# Designing a nanobody against a Verrucomicrobiota response regulator

Target, a response regulator from Verrucomicrobiota: MNKRKILVIDDEEGFTRLVKLNLEKTGRFEVKAENDALRCLQTARDFQPDLILLDIVMPGKDGGEVLAELQQDLALKDVPVIFLTATVTLKGVEAQGGFIRDMPFLAKPVDPKTLVRRIEEELEHSGR

Starting nanobody, numbered sequentially along the chain: EVQLVESGGGLVQAGGSLRLSCVASGIDVAIALLAWYRQPPGNERDWVATIFLDSTAYADSVKGRFTVSRDNAKNTLYLQMNSLEPEDTATYYCWDIVRRIWGQGTLVTVSS

Structure prediction before any mutation:
């Protein structure tokens, strides 16, 4: 049984802890949390995730900057990324099918069932 | 206009218990992503506990001693603190993670 590896990058320790607990209790995921945007590239290289959940607004380095760094790394550039955002209303997300300019995203806060479903959809789409 | 107002702090002997309250207005605690933080004297704020829907998580230092809960009818978040230790002395803050809004805090002093 191969657990899928999920990296959650968000400056909020309580949120990443809840995401880790909720995903791992399904028995289908191994989750690593990273709360420091400056460590994201190294943590991703060490962990080799199958999918990254990436907060947009973080101190020091925002999610767009982190994405750019990931996309420049040959081992990480093809790892699917789902953005997490507080800046888009739930209605806006639903009206666009969970995409902003073709990037998948989820509005925070996201319930565990919705989170699992979206992760599995993106993993299937990427062939992982 | 979102507001979070903490109460219930005070002086307590080691081994004792306190329950902190955080009354919210302008948000619905039933669906909000909420946390407790604490700031020990002379230190930075540390995460204590988080609650969202049916899920809770705790910092290792308080696990088993502290319980986060809420009363949706009163729109209030609680932190039950048992087996208090002098190291638990801090100002305790309620935090709305998504909106990034702090309460003003309530001081807890645990004496030996």
């Amino acid at each position: 049984m191969n657990k899928r590896k999920i990296l959650v990058i968000d400056d909020e320790e309580g949120f990443t802890r809840l995401v880790k607990l909720n995903l791992e209790k399904t028995g289908r995921f191994e989750v690593k949390a990273e709360n420091d945007a400056l460590r994201c590239l190294q943590t991703a290289r060490d962990f080799q995730p199958d999918l990254i959940l990436l907060d947009i607004v973080m101190p020091g380095k925002d999610g767009g900057e982190v994405l750019a760094e990931l996309q420049q790394d040959l081992a990480l550039k093809d790892v699917p990324v789902i953005f997490l955002t507080a800046t888009v209303t739930l209605k806006g997300v639903e009206a666009q099918g969970g995409f902003i300019r073709d990037m998948p995203f989820l509005a925070k806060p996201v319930d565990p069932k919705t989170l699992v479903r979206r992760i599995e959809e993106e993993l299937e789409h990427s062939g992982r | 206009e979102v507001q979070l107002v903490e109460s219930g702090g005070g002086l307590v002997q080691a081994g004792g218990s306190l329950r902190l309250s955080c009354v919210a207005s302008g948000i619905d605690v039933a669906i909000a992503l909420l946390a407790w933080y604490r700031q020990p004297p002379g230190n930075e704020r540390d995460w204590v506990a988080t609650i969202f829907l049916d899920s809770t998580a705790y910092a290792d230092s308080v696990k088993g001693r502290f319980t986060v809960s809420r009363d949706n009818a009163k729109n209030t978040l609680y932190l039950q603190m048992n087996s208090l230790e002098p190291e638990d002395t801090a100002t305790y803050y309620c935090w709305d993670i998504v909106r990034r809004i702090w309460g003003q805090g309530t001081l807890v002093t645990v004496s030996s």

All structures here are computed, and the binding outcomes are predictions drawn from them rather than measurements.

## The hydrophobic face and its edges

Q: In the starting design, our initial template, Leu33 rests on target Phe15 and Pro109, and Arg100 forms a salt bridge with target Asp11. What do Leu33Val and Arg100Gly do to predicted affinity?

A: They lower it sharply, and the mutant cannot be placed reliably on the target. Shortened hydrophobic reach or the lost charge could be responsible.

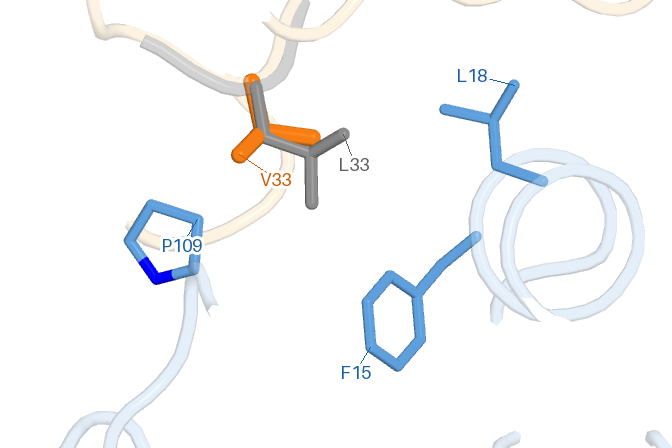
Leu33Val overlaid on the template's pose near target Phe15, Leu18 and Pro109, with the old side chain gray, the new orange and target residues blue. Each close-up shows one of several predicted models, with close polar atoms joined by dashes; the description keeps to bonds found in a majority of the models.

Q: Phe52 lies against target Pro109, Val110 and Asp111, Thr56 grazes target Leu18 and Leu21, and Val98 meets target Lys108 and Pro109. What do Phe52Trp, Thr56Ala and Val98Pro do to the modelled complex?

A: They strengthen it, and this mutant becomes the template. Trp52 reaches target Phe15, Leu18, Val19, Asn22 and Pro112, and hydrogen-bonds to the Val110 backbone. Ala56 only brushes Leu18, while Pro98 meets Ala86 and Lys108. The larger ring, with its donor NH, plausibly contributes most, though it is not tested alone.

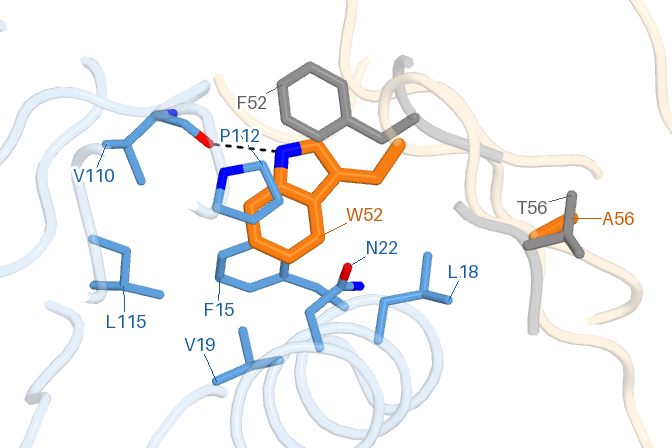
Phe52Trp and Thr56Ala near target Phe15, Leu18, Val19, Asn22 and Val110.

Q: Ala57 sits on target Leu18, and Arg99 has no lasting target contact. Would Ala57Phe with Arg99Leu make a better binder?

A: Probably not; predicted binding is far worse, with no dependable pose. A bulky ring may not fit against the target helix.

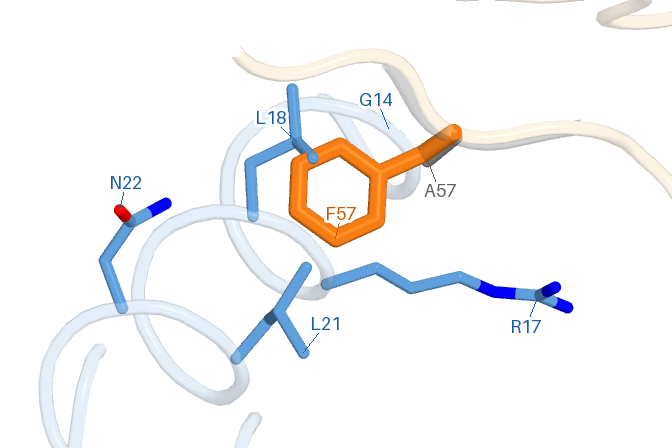
Ala57Phe overlaid on the template's pose near target Arg17, Leu18 and Leu21.

Q: Trp95 hydrogen-bonds to target Glu12, and Pro98 contacts target Ala86 and Lys108. Is the Trp95Met, Pro98Gln mutant predicted to bind less well than the template?

A: Yes, much less well. Met95 scarcely reaches Glu12. Gln98 bonds to the target's Lys108 backbone and Arg100 pairs with Glu12, but these apparently cannot replace tryptophan's hydrogen bond or proline's rigidity.

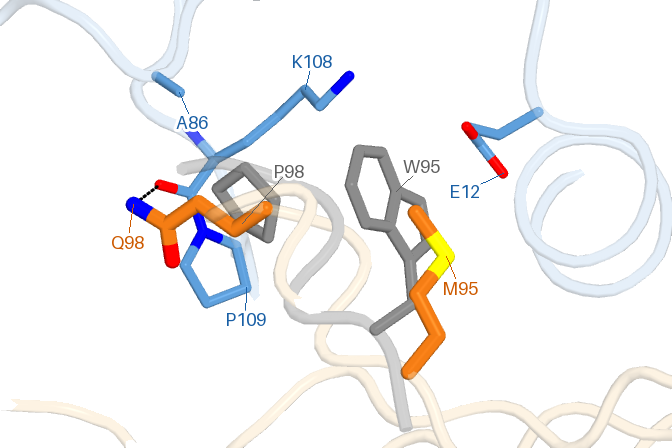
Pro98Gln and Trp95Met near target Glu12, Ala86, Lys108 and Pro109.

## CDR2 and its neighbours

Q: Ala32 grazes target Pro109, and Ser55 hydrogen-bonds to target Asn22. What is the predicted consequence of Ala32Leu with Ser55Lys?

A: Greatly reduced binding. Leu32 gains no new contact. Lys55 leans on Asn22 without the hydrogen bond and approaches target Lys25, so repulsion between like charges may contribute.

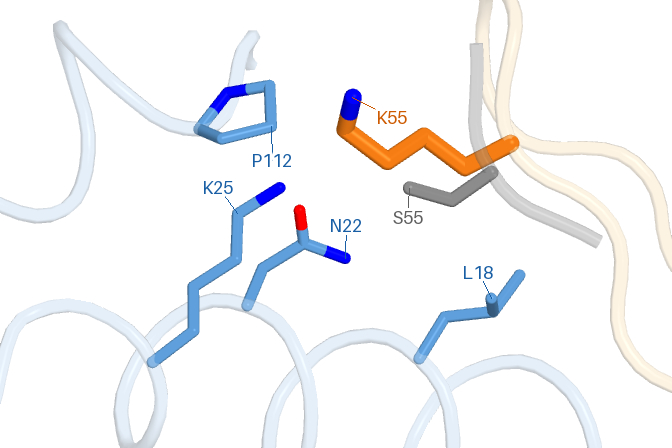
Ser55Lys near target Asn22 and Lys25.

Q: Ile31 brushes target Pro109, and Ser55 again starts out bonded to target Asn22. What do Ile31Val and Ser55Asp do to predicted affinity?

A: Nothing meaningful, so the template stays. Val31 remains marginal. Asp55 keeps the hydrogen bond and adds a salt bridge to target Lys25, which may only repay the cost of shedding water from the charges.

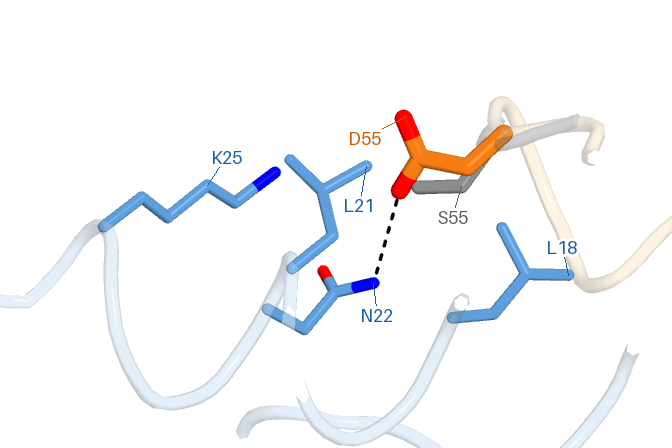
Ser55Asp near target Asn22 and Lys25.

Q: Ala32 skims target Pro109, Leu53 rests on target Asp111, and Tyr58's backbone bonds to target Arg17. What do Ala32Ser, Leu53Met and Tyr58Val do to the modelled complex?

A: They strengthen it, and all three enter the template. Ser32 stays peripheral and Val58 keeps the backbone bond. Flexible Met53 extends to target Pro112, a possible source of the gain.

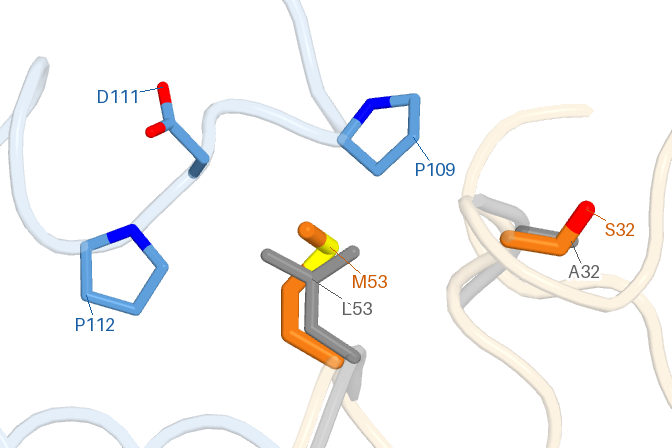
Leu53Met and Ala32Ser near target Pro109, Asp111 and Pro112.

Q: Thr50 fits against target Gly14 and Leu18, and Ile97 against target Glu12. Would Thr50Asn with Ile97Val improve the binder?

A: Probably not; predicted binding is far worse. Both keep their contacts, and Asn50 even bonds to the Gly14 backbone, so the contacts do not explain the loss.

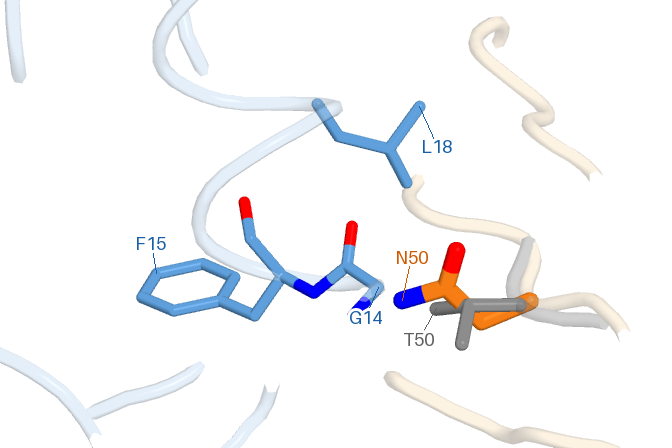
Thr50Asn near target Gly14, Phe15 and Leu18.

## Between target Glu12 and Pro109

Q: Ser32 grazes target Pro109, Ile97 touches target Glu12, and Pro98 lies on target Lys108 and Pro109. Is the Ser32Thr, Ile97Pro, Pro98Leu mutant expected to bind less well?

A: Yes, less well. The contacts persist, and Leu98 adds target Ala86. Moving the proline may strain CDR3, but the contacts offer no clear cause.

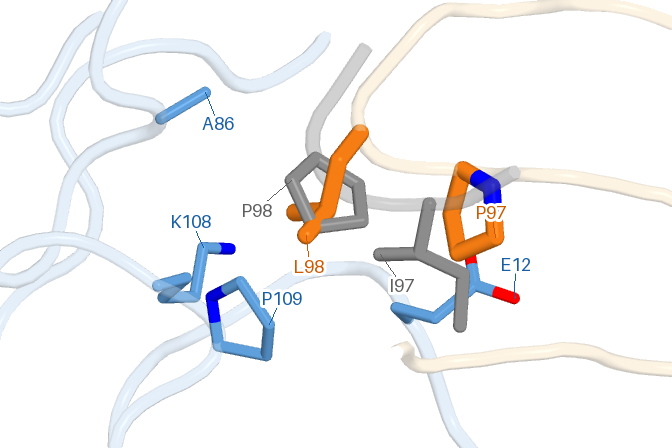
Pro98Leu and Ile97Pro near target Glu12, Ala86, Lys108 and Pro109.

Q: Ser32 skims target Pro109, Trp52 spans the target's hydrophobic face, and Ile97 meets target Glu12. What is the predicted consequence of Ser32Ala, Trp52Phe and Ile97Ser?

A: Reduced binding. Ala32 loses contact, and Ser97 hydrogen-bonds to Glu12 while binder Tyr37 stops doing so. Phe52 retreats to target Pro109, Val110 and Asp111 without the backbone bond, and binder Met53 and Ala57 also lose packing. The smaller ring is a likely cause.

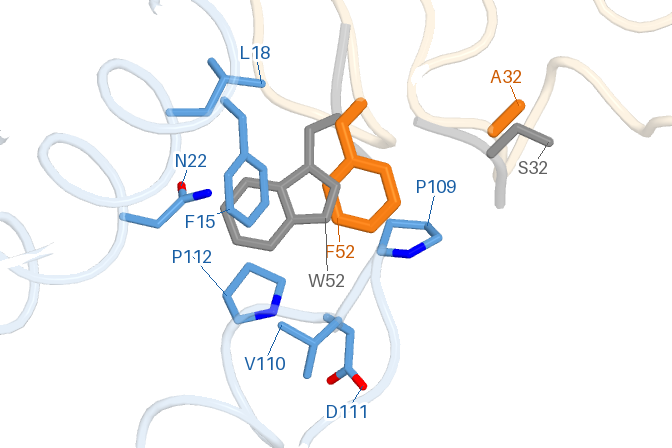
Trp52Phe and Ser32Ala near target Phe15, Leu18, Pro109 and Val110.

Q: Trp52, Ser55 and Trp95 hydrogen-bond to target Val110, Asn22 and Glu12, respectively. What do Trp52Phe, Ser55His and Trp95Arg do to predicted affinity?

A: They lower it steeply, leaving no trustworthy pose. Arginine might seem a match for Glu12, but replacing both tryptophans and the serine probably disturbs too much.

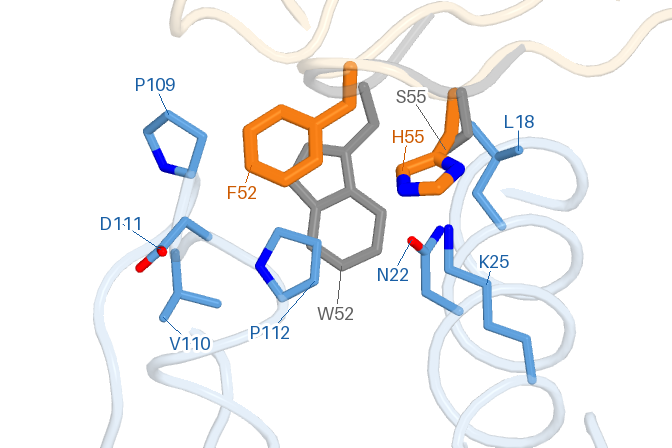
Trp52Phe and Ser55His overlaid on the template's pose near target Leu18, Asn22 and Val110.

Q: Leu33 covers target Phe15, and Ser55 bonds to target Asn22. What do Leu33Asp and Ser55Glu do to the modelled complex?

A: They weaken it greatly. Asp33 leaves Phe15 for target Pro109. Glu55 pairs with target Lys25 but loses the Asn22 hydrogen bond. Even with Arg100 now pairing with target Glu12, salt bridges seem poor compensation.

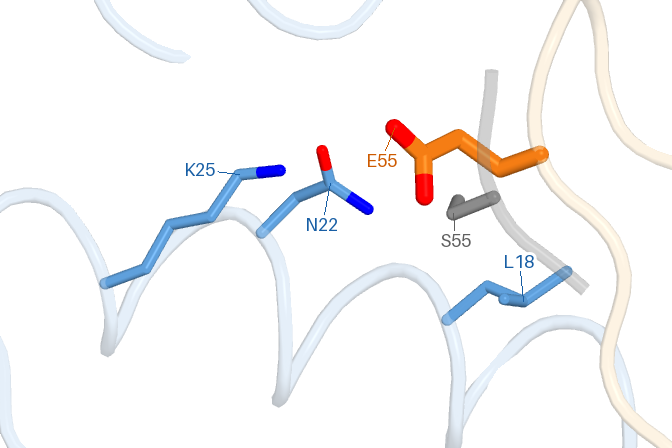
Ser55Glu near target Leu18, Asn22 and Lys25.

Q: Val29 makes no consistent target contact, and Ile97 rests on target Glu12. Would Val29Ile with Ile97Ser make a better binder?

A: Probably, yes; predicted binding improves, and this becomes the template. Ile29 stays clear of the target, while Ser97 hydrogen-bonds to Glu12 as binder Tyr37 lets go. A hydroxyl plausibly suits that carboxylate better than a hydrocarbon does. The earlier Ser97 mutant may have suffered from losing Trp52.

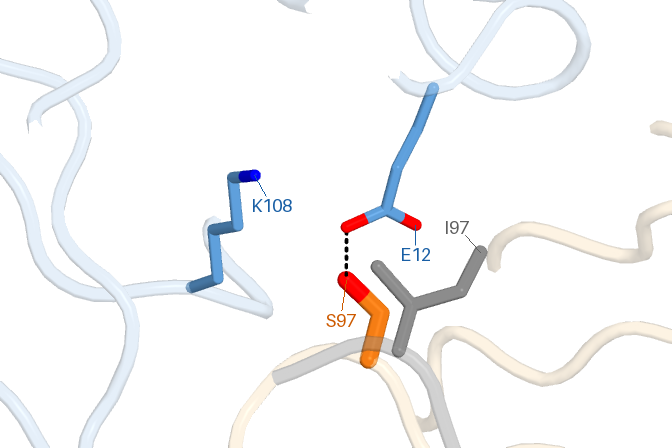
Ile97Ser near target Glu12 and Lys108.

## Around the target's Lys108–Pro112 stretch

Q: Ser32 brushes target Pro109, and Leu33 lies on target Phe15. Is the Ser32Ala, Leu33Asp mutant predicted to bind less well?

A: Yes, less well. Ala32 loses contact, and Asp33 gives up Phe15 and sits near the like charge of target Glu12. Both Asp33 mutants suggest that this spot favors a nonpolar side chain.

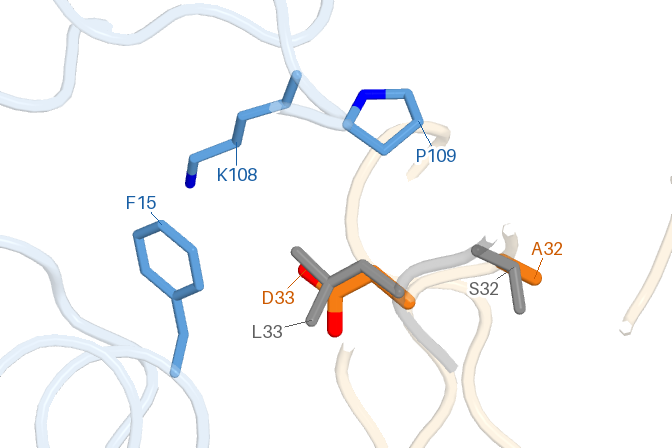
Leu33Asp and Ser32Ala near target Phe15, Lys108 and Pro109.

Q: Ser55 bonds to target Asn22, and Val58 grazes target Arg17. Pro98 lies on target Lys108 and Pro109 and shares a backbone hydrogen bond with target Thr87. What is the predicted consequence of Ser55Gln, Val58Asp and Pro98Val?

A: Reduced binding. Gln55 keeps its bond and Asp58's backbone bonds to Arg17, but Val98 loses Thr87 and trades Lys108 for target Ala86. Binder Trp52 and Met53 also shed contacts. Proline may help hold CDR3 in shape.

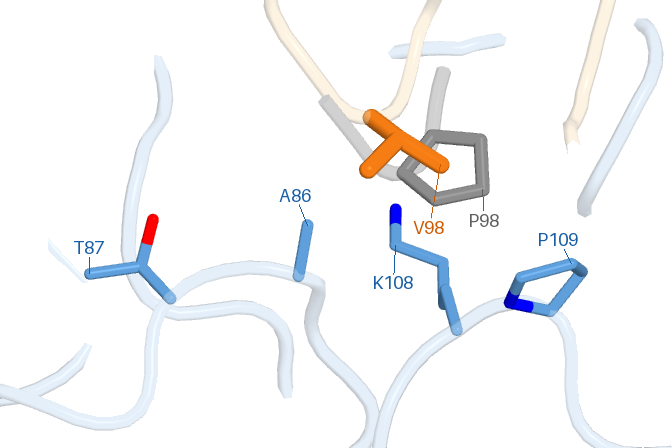
Pro98Val near target Ala86, Thr87, Lys108 and Pro109.

Q: Thr50 meets target Gly14 and Leu18, Met53 covers target Pro109, Asp111 and Pro112, and Ala57 touches Leu18. What do Thr50Ala, Met53Asp and Ala57Met do to predicted affinity?

A: They lower it sharply. Ala50 loses Leu18, Asp53 keeps only Pro112, and Met57 adds target Arg17. Lost packing and an acid placed near Asp111 may both count against it.

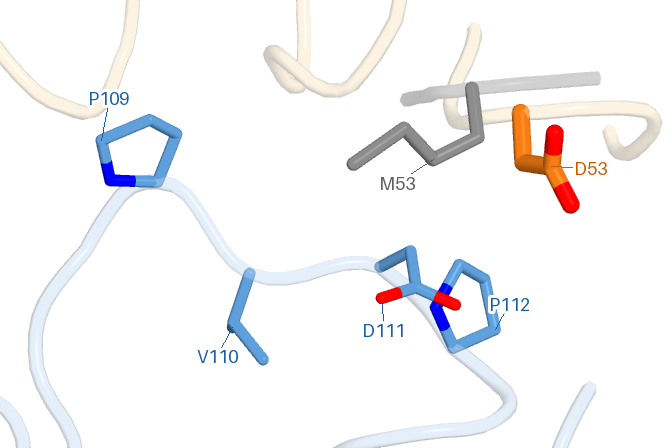
Met53Asp near target Pro109, Val110, Asp111 and Pro112.

## The whole interface

The best design carries Val29Ile, Ala32Ser, Phe52Trp, Leu53Met, Thr56Ala, Tyr58Val, Ile97Ser and Val98Pro. It is predicted to bind far better than the start, with a confidently modelled interface.

Final sequence: EVQLVESGGGLVQAGGSLRLSCVASGIDIAISLLAWYRQPPGNERDWVATIWMDSAAVADSVKGRFTVSRDNAKNTLYLQMNSLEPEDTATYYCWDSPRRIWGQGTLVTVSS

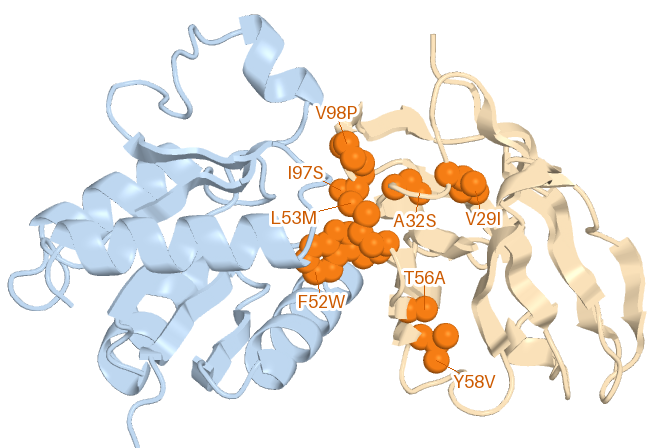
The final complex, with the target pale blue, the binder pale orange and side chains that differ from the start as orange spheres.

The predictions favor tryptophan at binder position 52, filling the space between target Phe15, Leu18 and Val110. Around it they favor nonpolar packing: Leu33 on target Phe15, Met53 across the target's Pro109 and Pro112, and compact Thr50 and Ala57 on target Leu18. Framework Trp47 lies along the same helix, and Asp60 pairs with target Arg17.

At the polar edges, they favor neutral hydrogen-bond donors, Trp95 and Ser97, for target Glu12, and a short partner, serine or aspartate at 55, for target Asn22. Pro98 suits the site beside target Thr87 and Lys108.

Because mutations come in groups, individual blame is uncertain. Still, the predictions argue against acids at 33 or 53, bulk at 57, long side chains at 55, and replacing Thr50, Trp52, Trp95 or Pro98, even when a new salt bridge or hydrogen bond appears in return.